Reading a minibinder interface on a DUF695 domain

The surface this binder covers is a stretch of beta sheet, bordered by helices and loops, on a DUF695 domain-containing protein. The binder has 63 residues and three helices. All structures and binding outcomes here are computed predictions, not measurements.

Target sequence: MNDWILQDFNAGEINCQIIEFKVSEISYVMLFNRIDATRDQNAIDEKAAELGLEYRENSYEIKFDLKDNFDNDNYFAPRIENFTIVEMRFLGRTVRDLIEFHYRNTNAEAYLFAAENDKLKRYYDGLAKKYSGELNFKVVDNLGEEELGYEITTPSYKS

Starting binder: SRREMSKLQFELLAKLYRVMKNGEKNGLTVEEQYEEIKKEAEEKAKKIVGPVPFMLIFLRAKR

Each mutant is built on and compared with the baseline, the best design so far. Mutations are always in the binder.

Is F to P at position 10 expected to keep, gain or lose binding, given that this first-helix ring lies among target residues including L31, F70, Y75 and F76? It likely loses binding. The mutant cannot be placed reliably, probably because proline both disrupts the helix and leaves a hydrophobic pocket underfilled.

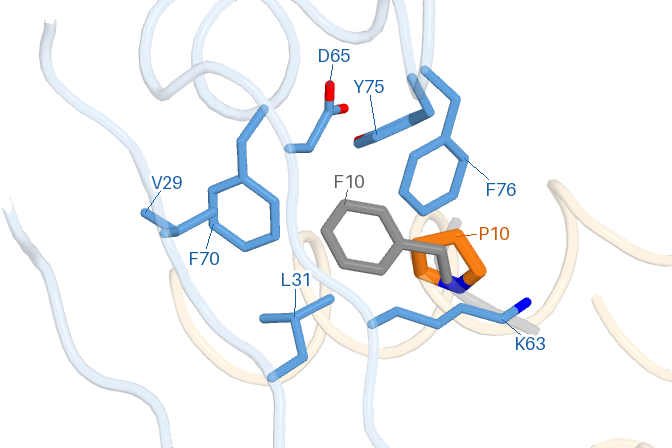
F to P at position 10, with the old side chain gray, the new one orange, and target residues including L31, F70 and Y75 blue. Here and below, any dashes link polar atoms that lie close in one sampled model; the description keeps to bonds found in a majority of the models.

Say we make L to W at position 13, where leucine touches target C16, L31 and N33. Gain, loss or no real change? A predicted loss. No dependable binding arrangement emerges, suggesting that tryptophan is too bulky against the sheet.

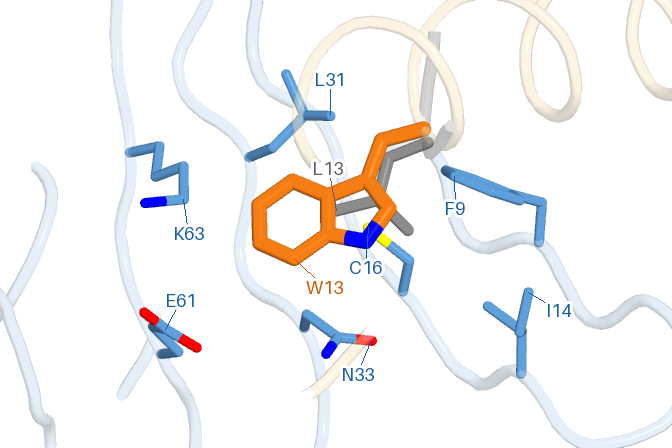
L to W at position 13, beside target C16, L31 and N33.

Binder R18 bonds with target F70, D73 and Y75, binder K38 has no lasting partner, and binder M55 touches target E13. Would R to W at position 18, K to L at 38 and M to Y at 55 be preferred over the baseline? No, neither design is predicted to bind better. The binder shifts, and the new residues respectively meet target F70, graze I14 and touch E61. New packing may offset the lost polar bonds.

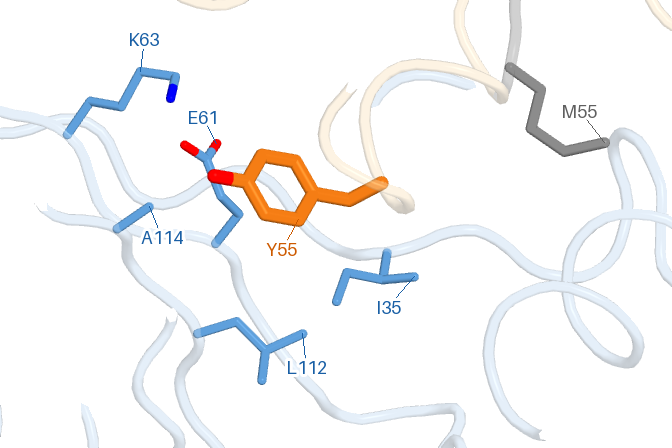
M to Y at position 55 near target E61, with the old binder overlaid on the new pose.

Binder Y34 rests on target A11 and G12, binder A61 is free, and binder R63 grazes target L143 and G144. Should Y to F at position 34, A to V at 61 and R to S at 63 keep, gain or lose binding? They likely keep it. Phenylalanine retains target A11, valine brushes target K47, and serine finds no partner, so little seems to be traded.

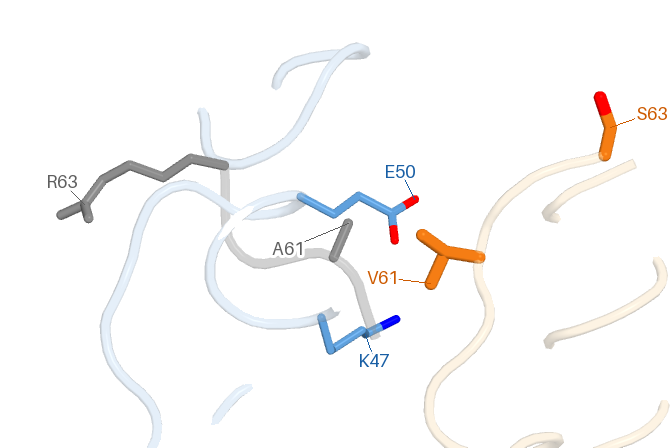
R to S at position 63 and A to V at 61, overlaid near target K47 and E50.

Suppose we make K to E at position 62, where lysine has no regular target contact. Gain, loss or no real change? No real change is predicted. Glutamate also stays unengaged, which may be why reversing the charge matters little.

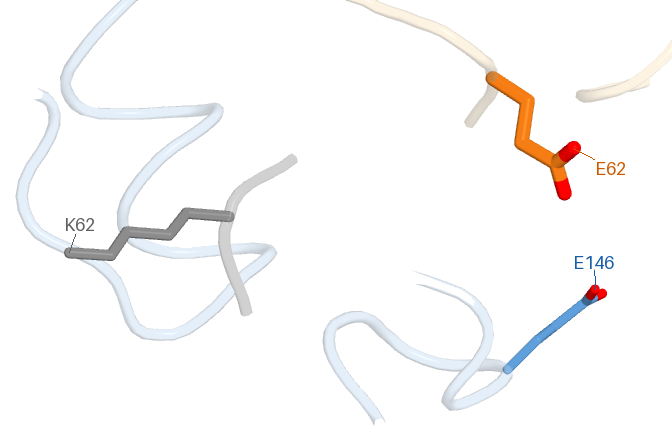
K to E at position 62, overlaid near target E146.

Binder Q9 hydrogen-bonds to target K63, binder L59 lacks a stable contact, and binder R60 pairs with target E61 near K63. Would Q to K at position 9, L to V at 59 and R to K at 60 be preferred? No, the baseline is predicted to bind better. The mutant has no reliable placement. Repulsion between binder K9 and target K63 is plausible, but no mutation is isolated.

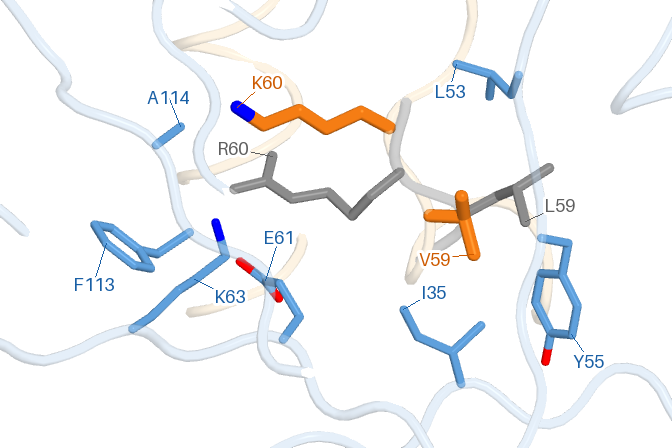
R to K at position 60 and L to V at 59, overlaid on the earlier pose near target I35, E61 and K63.

Say we combine A to S at position 14, which nestles against target F70 and Y75, with P to S at 51, a loop position without lasting contacts. Gain, loss or neither? A predicted loss, with no convincing docked arrangement. A hydroxyl may suit the aromatic patch poorly, or losing proline may loosen the loop.

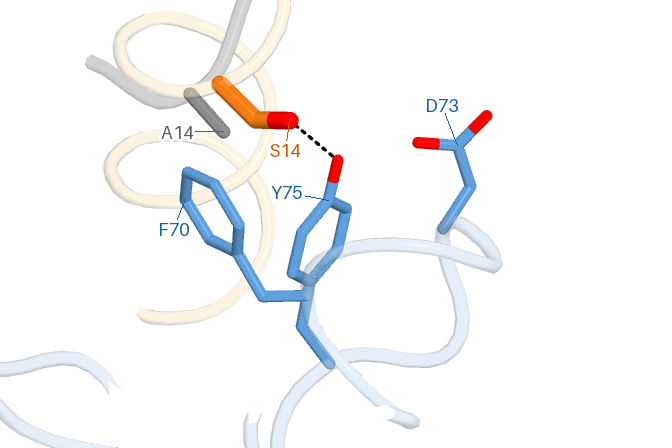
A to S at position 14, beside target F70, D73 and Y75.

Is F to M at position 10, in the pocket lined by target L31, F70, Y75 and F76, expected to keep, gain or lose binding? It likely gains, and becomes the baseline. Methionine retains the ring's neighbors except target D65, while binder K38 gains a salt bridge to target E13. A flexible hydrophobic chain may fit more comfortably than a rigid ring.

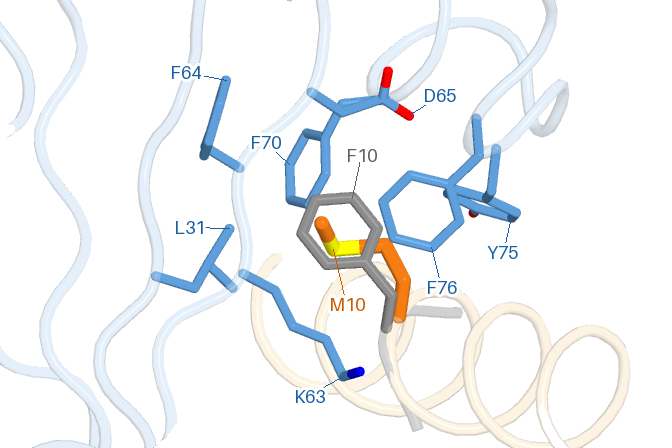
F to M at position 10, among target L31, F70, Y75 and F76.

Binder R60 now pairs with target E61 near the positive K63, binder K62 touches target E54, and binder R63 shares a backbone hydrogen bond with target E145. Say we make R to E at position 60, K to L at 62 and R to S at 63. Gain, loss or no real change? A large predicted gain, and all three carry forward. Glutamate forms a salt bridge with target K47, and leucine settles against target L51, L112, F113 and A114. Serine keeps the backbone bond and hydrogen-bonds to target K47. Charge matching and hydrophobic burial may both help, though their shares are unknown.

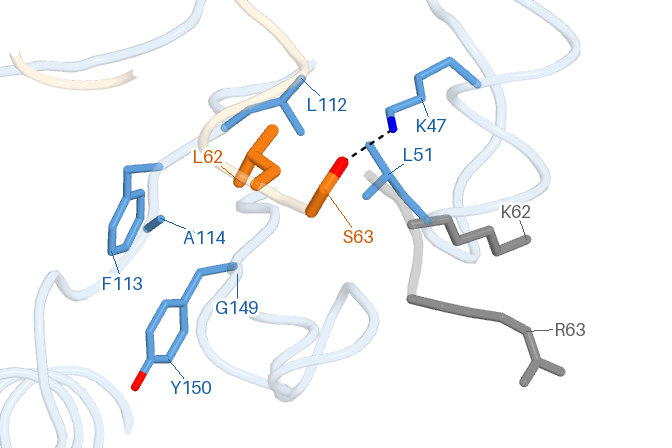
K to L at position 62 and R to S at 63, overlaid near target K47, L51, L112 and F113.

Binder E11 touches target Y75, binder Y17 bonds to target Q7 and contacts F9, I18 and F70, and binder L62 covers the target's L112 patch. Would E to D at position 11, Y to S at 17 and L to P at 62 be preferred? No, the baseline is predicted to bind far better. Aspartate bonds to target Y75 but approaches the negative D73, serine keeps only target F9, and proline only target A114. Lost packing, repulsion and helix strain could all contribute.

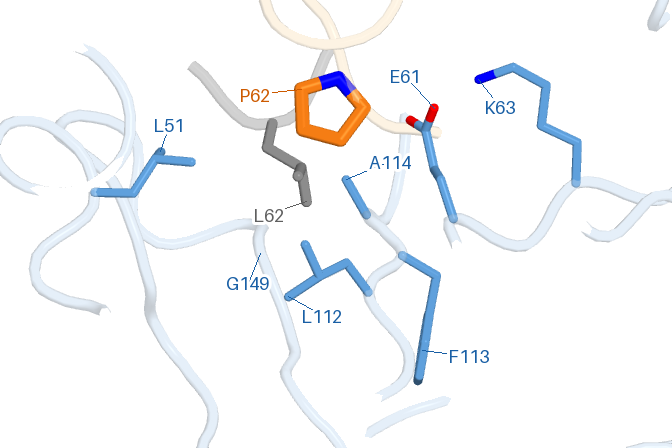
L to P at position 62, beside target L112, F113 and A114.

Should F to V at position 54, where the ring lies against target E13 and I14, keep, gain or lose binding? It likely keeps it, and the baseline stands. Valine gives up target I14, but binder L13 and L16 reach target F9, perhaps compensating.

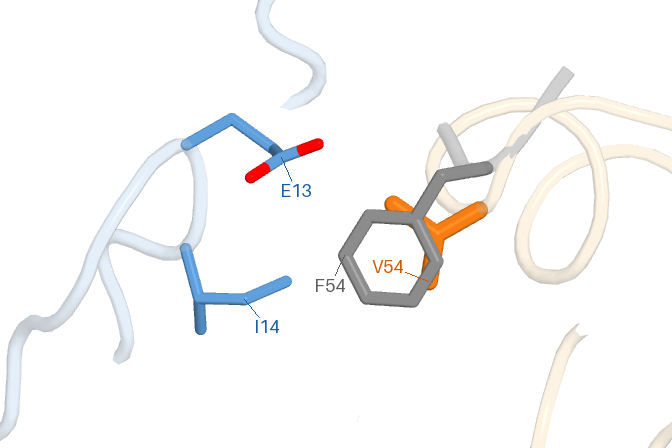
F to V at position 54, beside target E13 and I14.

Suppose we make R to V at position 3, L to M at 16 and L to K at 62, whose old residues respectively skim target E116, touch I14 and cover the L112 patch. Gain, loss or neither? A predicted loss. Valine still skims target E116, and methionine adds target F9 and A11. Lysine pairs with target E61 and retains L112, but leaves L51, F113 and A114. That lost hydrophobic cover is a plausible, unisolated cause.

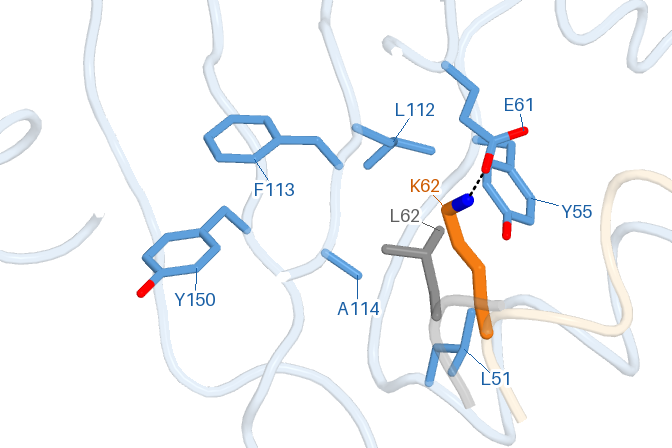
L to K at position 62, beside target E61, L112 and F113.

Would A to F at position 41, which has no regular target contact, and L to F at 56, which touches target A43, I44 and K47, be preferred? No, predicted binding favors the baseline. Binder F41 remains unengaged and binder F56 retains only target A43, suggesting a poor fit against the target helix.

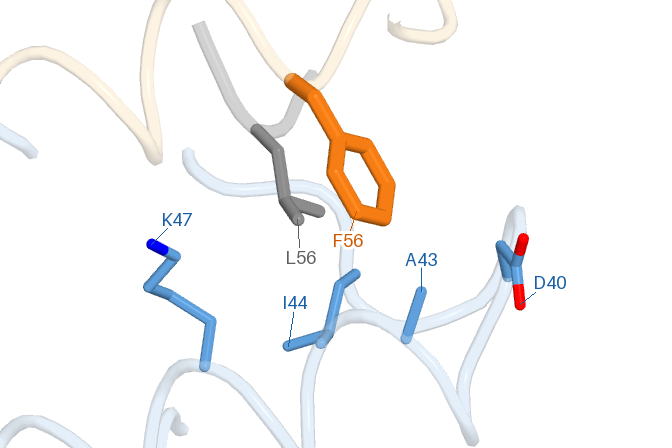
L to F at position 56, near target D40, A43, I44 and K47.

Is L to F at position 56 alone, replacing that same leucine on the target helix, expected to keep, gain or lose binding? It likely loses a great deal. The ring again reaches only target A43, and binder P53 and M55 lose target D40 and I35 respectively. This mutation suffices for a loss, perhaps because the ring displaces its neighbors. The contacts do not explain why the double mutant suffers less.

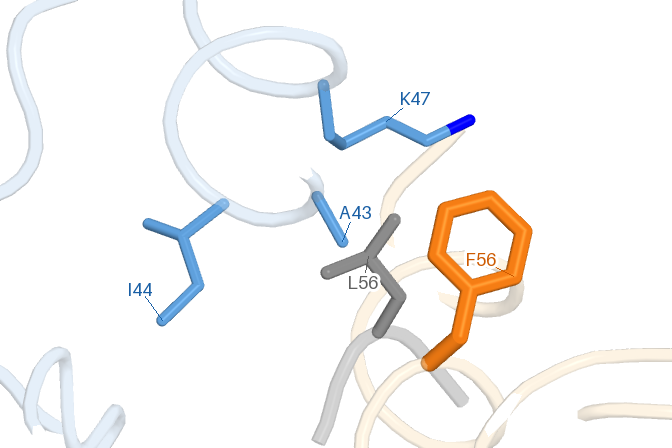
L to F at position 56, beside target A43, I44 and K47.

Say we pair Y to H at position 17, which contacts target Q7, F9, I18 and F70, with E to A at the unengaged position 31. Gain, loss or no real change? No real change is predicted, so neither carries forward. Histidine loses target Q7 and F70 but holds F9 and I18, so a smaller ring may be enough.

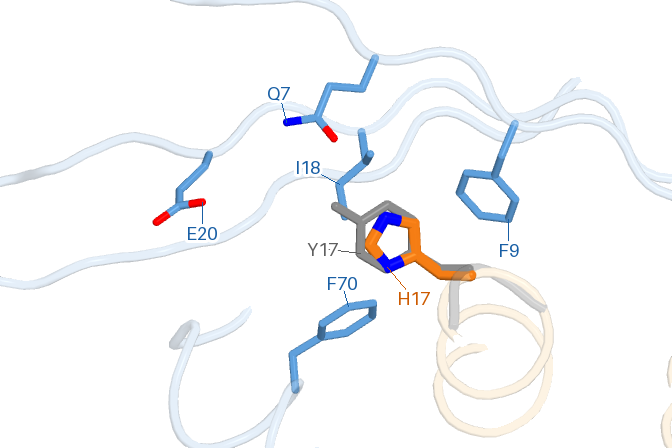
Y to H at position 17, among target Q7, F9, I18 and F70.

Binder Q9 leans on and hydrogen-bonds to target K63, while binder K21 has no lasting partner. Would Q to S at position 9 and K to Q at 21 be preferred? Yes, this mutant is predicted to bind better and becomes the baseline. Serine preserves the bond to target K63, and glutamine adds one to target Q7. The added bond or reduced bulk at position 9 could be responsible.

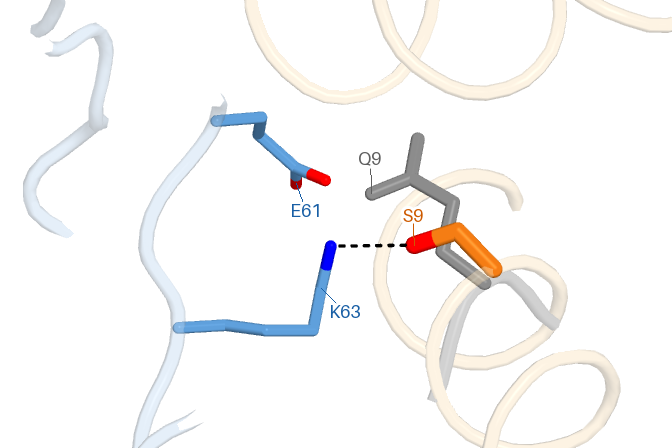
Q to S at position 9, beside target E61 and K63.

Should L to R at position 62, where leucine now covers target L112, F113 and A114, keep, gain or lose binding? It likely loses binding. Arginine pairs with target E61, bonds to the target I62 backbone and retains L112 and F113, but leaves A114 and approaches the positive K63. Its polar bonds apparently cannot repay the cost of placing a charge here.

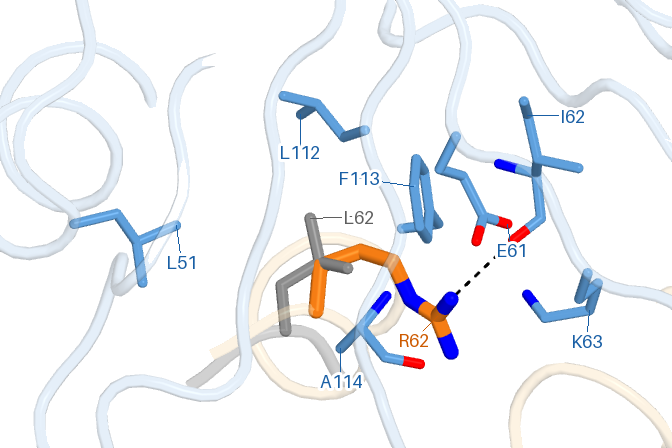
L to R at position 62, near target E61, K63, L112 and F113.

The best design overall carries S9, M10, Q21, E60, L62 and S63. Its interface is confidently modelled, and it is predicted to bind far better than the start.

Final binder: SRREMSKLSMELLAKLYRVMQNGEKNGLTVEEQYEEIKKEAEEKAKKIVGPVPFMLIFLEALS

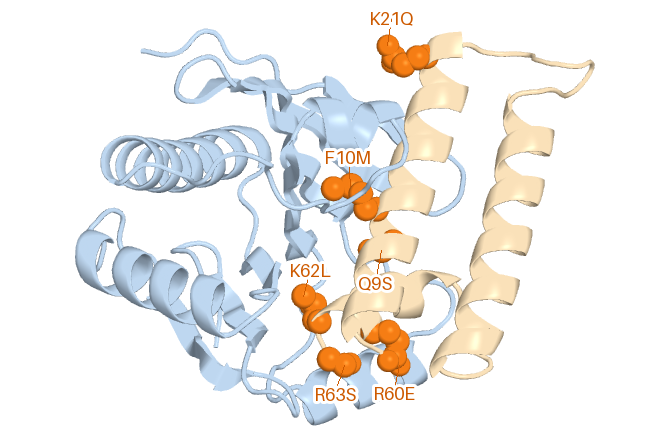
The final complex, with the target pale blue, the binder pale orange and side chains that differ from the start as orange spheres.

Along the binder's first helix, the predictions favor a closely fitted hydrophobic face: methionine at 10 in the target's aromatic pocket, leucine at 13 on the sheet and, less certainly, alanine at 14 and a ring at 17. Neutral polar residues at 9 and 21, favored as a pair, bond to target K63 and Q7.

At the binder's other end, they favor leucine at 56 against the target helix and leucine at 62 over target L112, F113 and A114, accompanied by glutamate at 60 and serine at 63 facing target K47. Binder positions 18, 34, 54 and 55 appear more forgiving. The predictions argue against proline in the contact helices, bulky rings at 13 or 56, and positive charge in place of leucine at 62, even when it brings a salt bridge.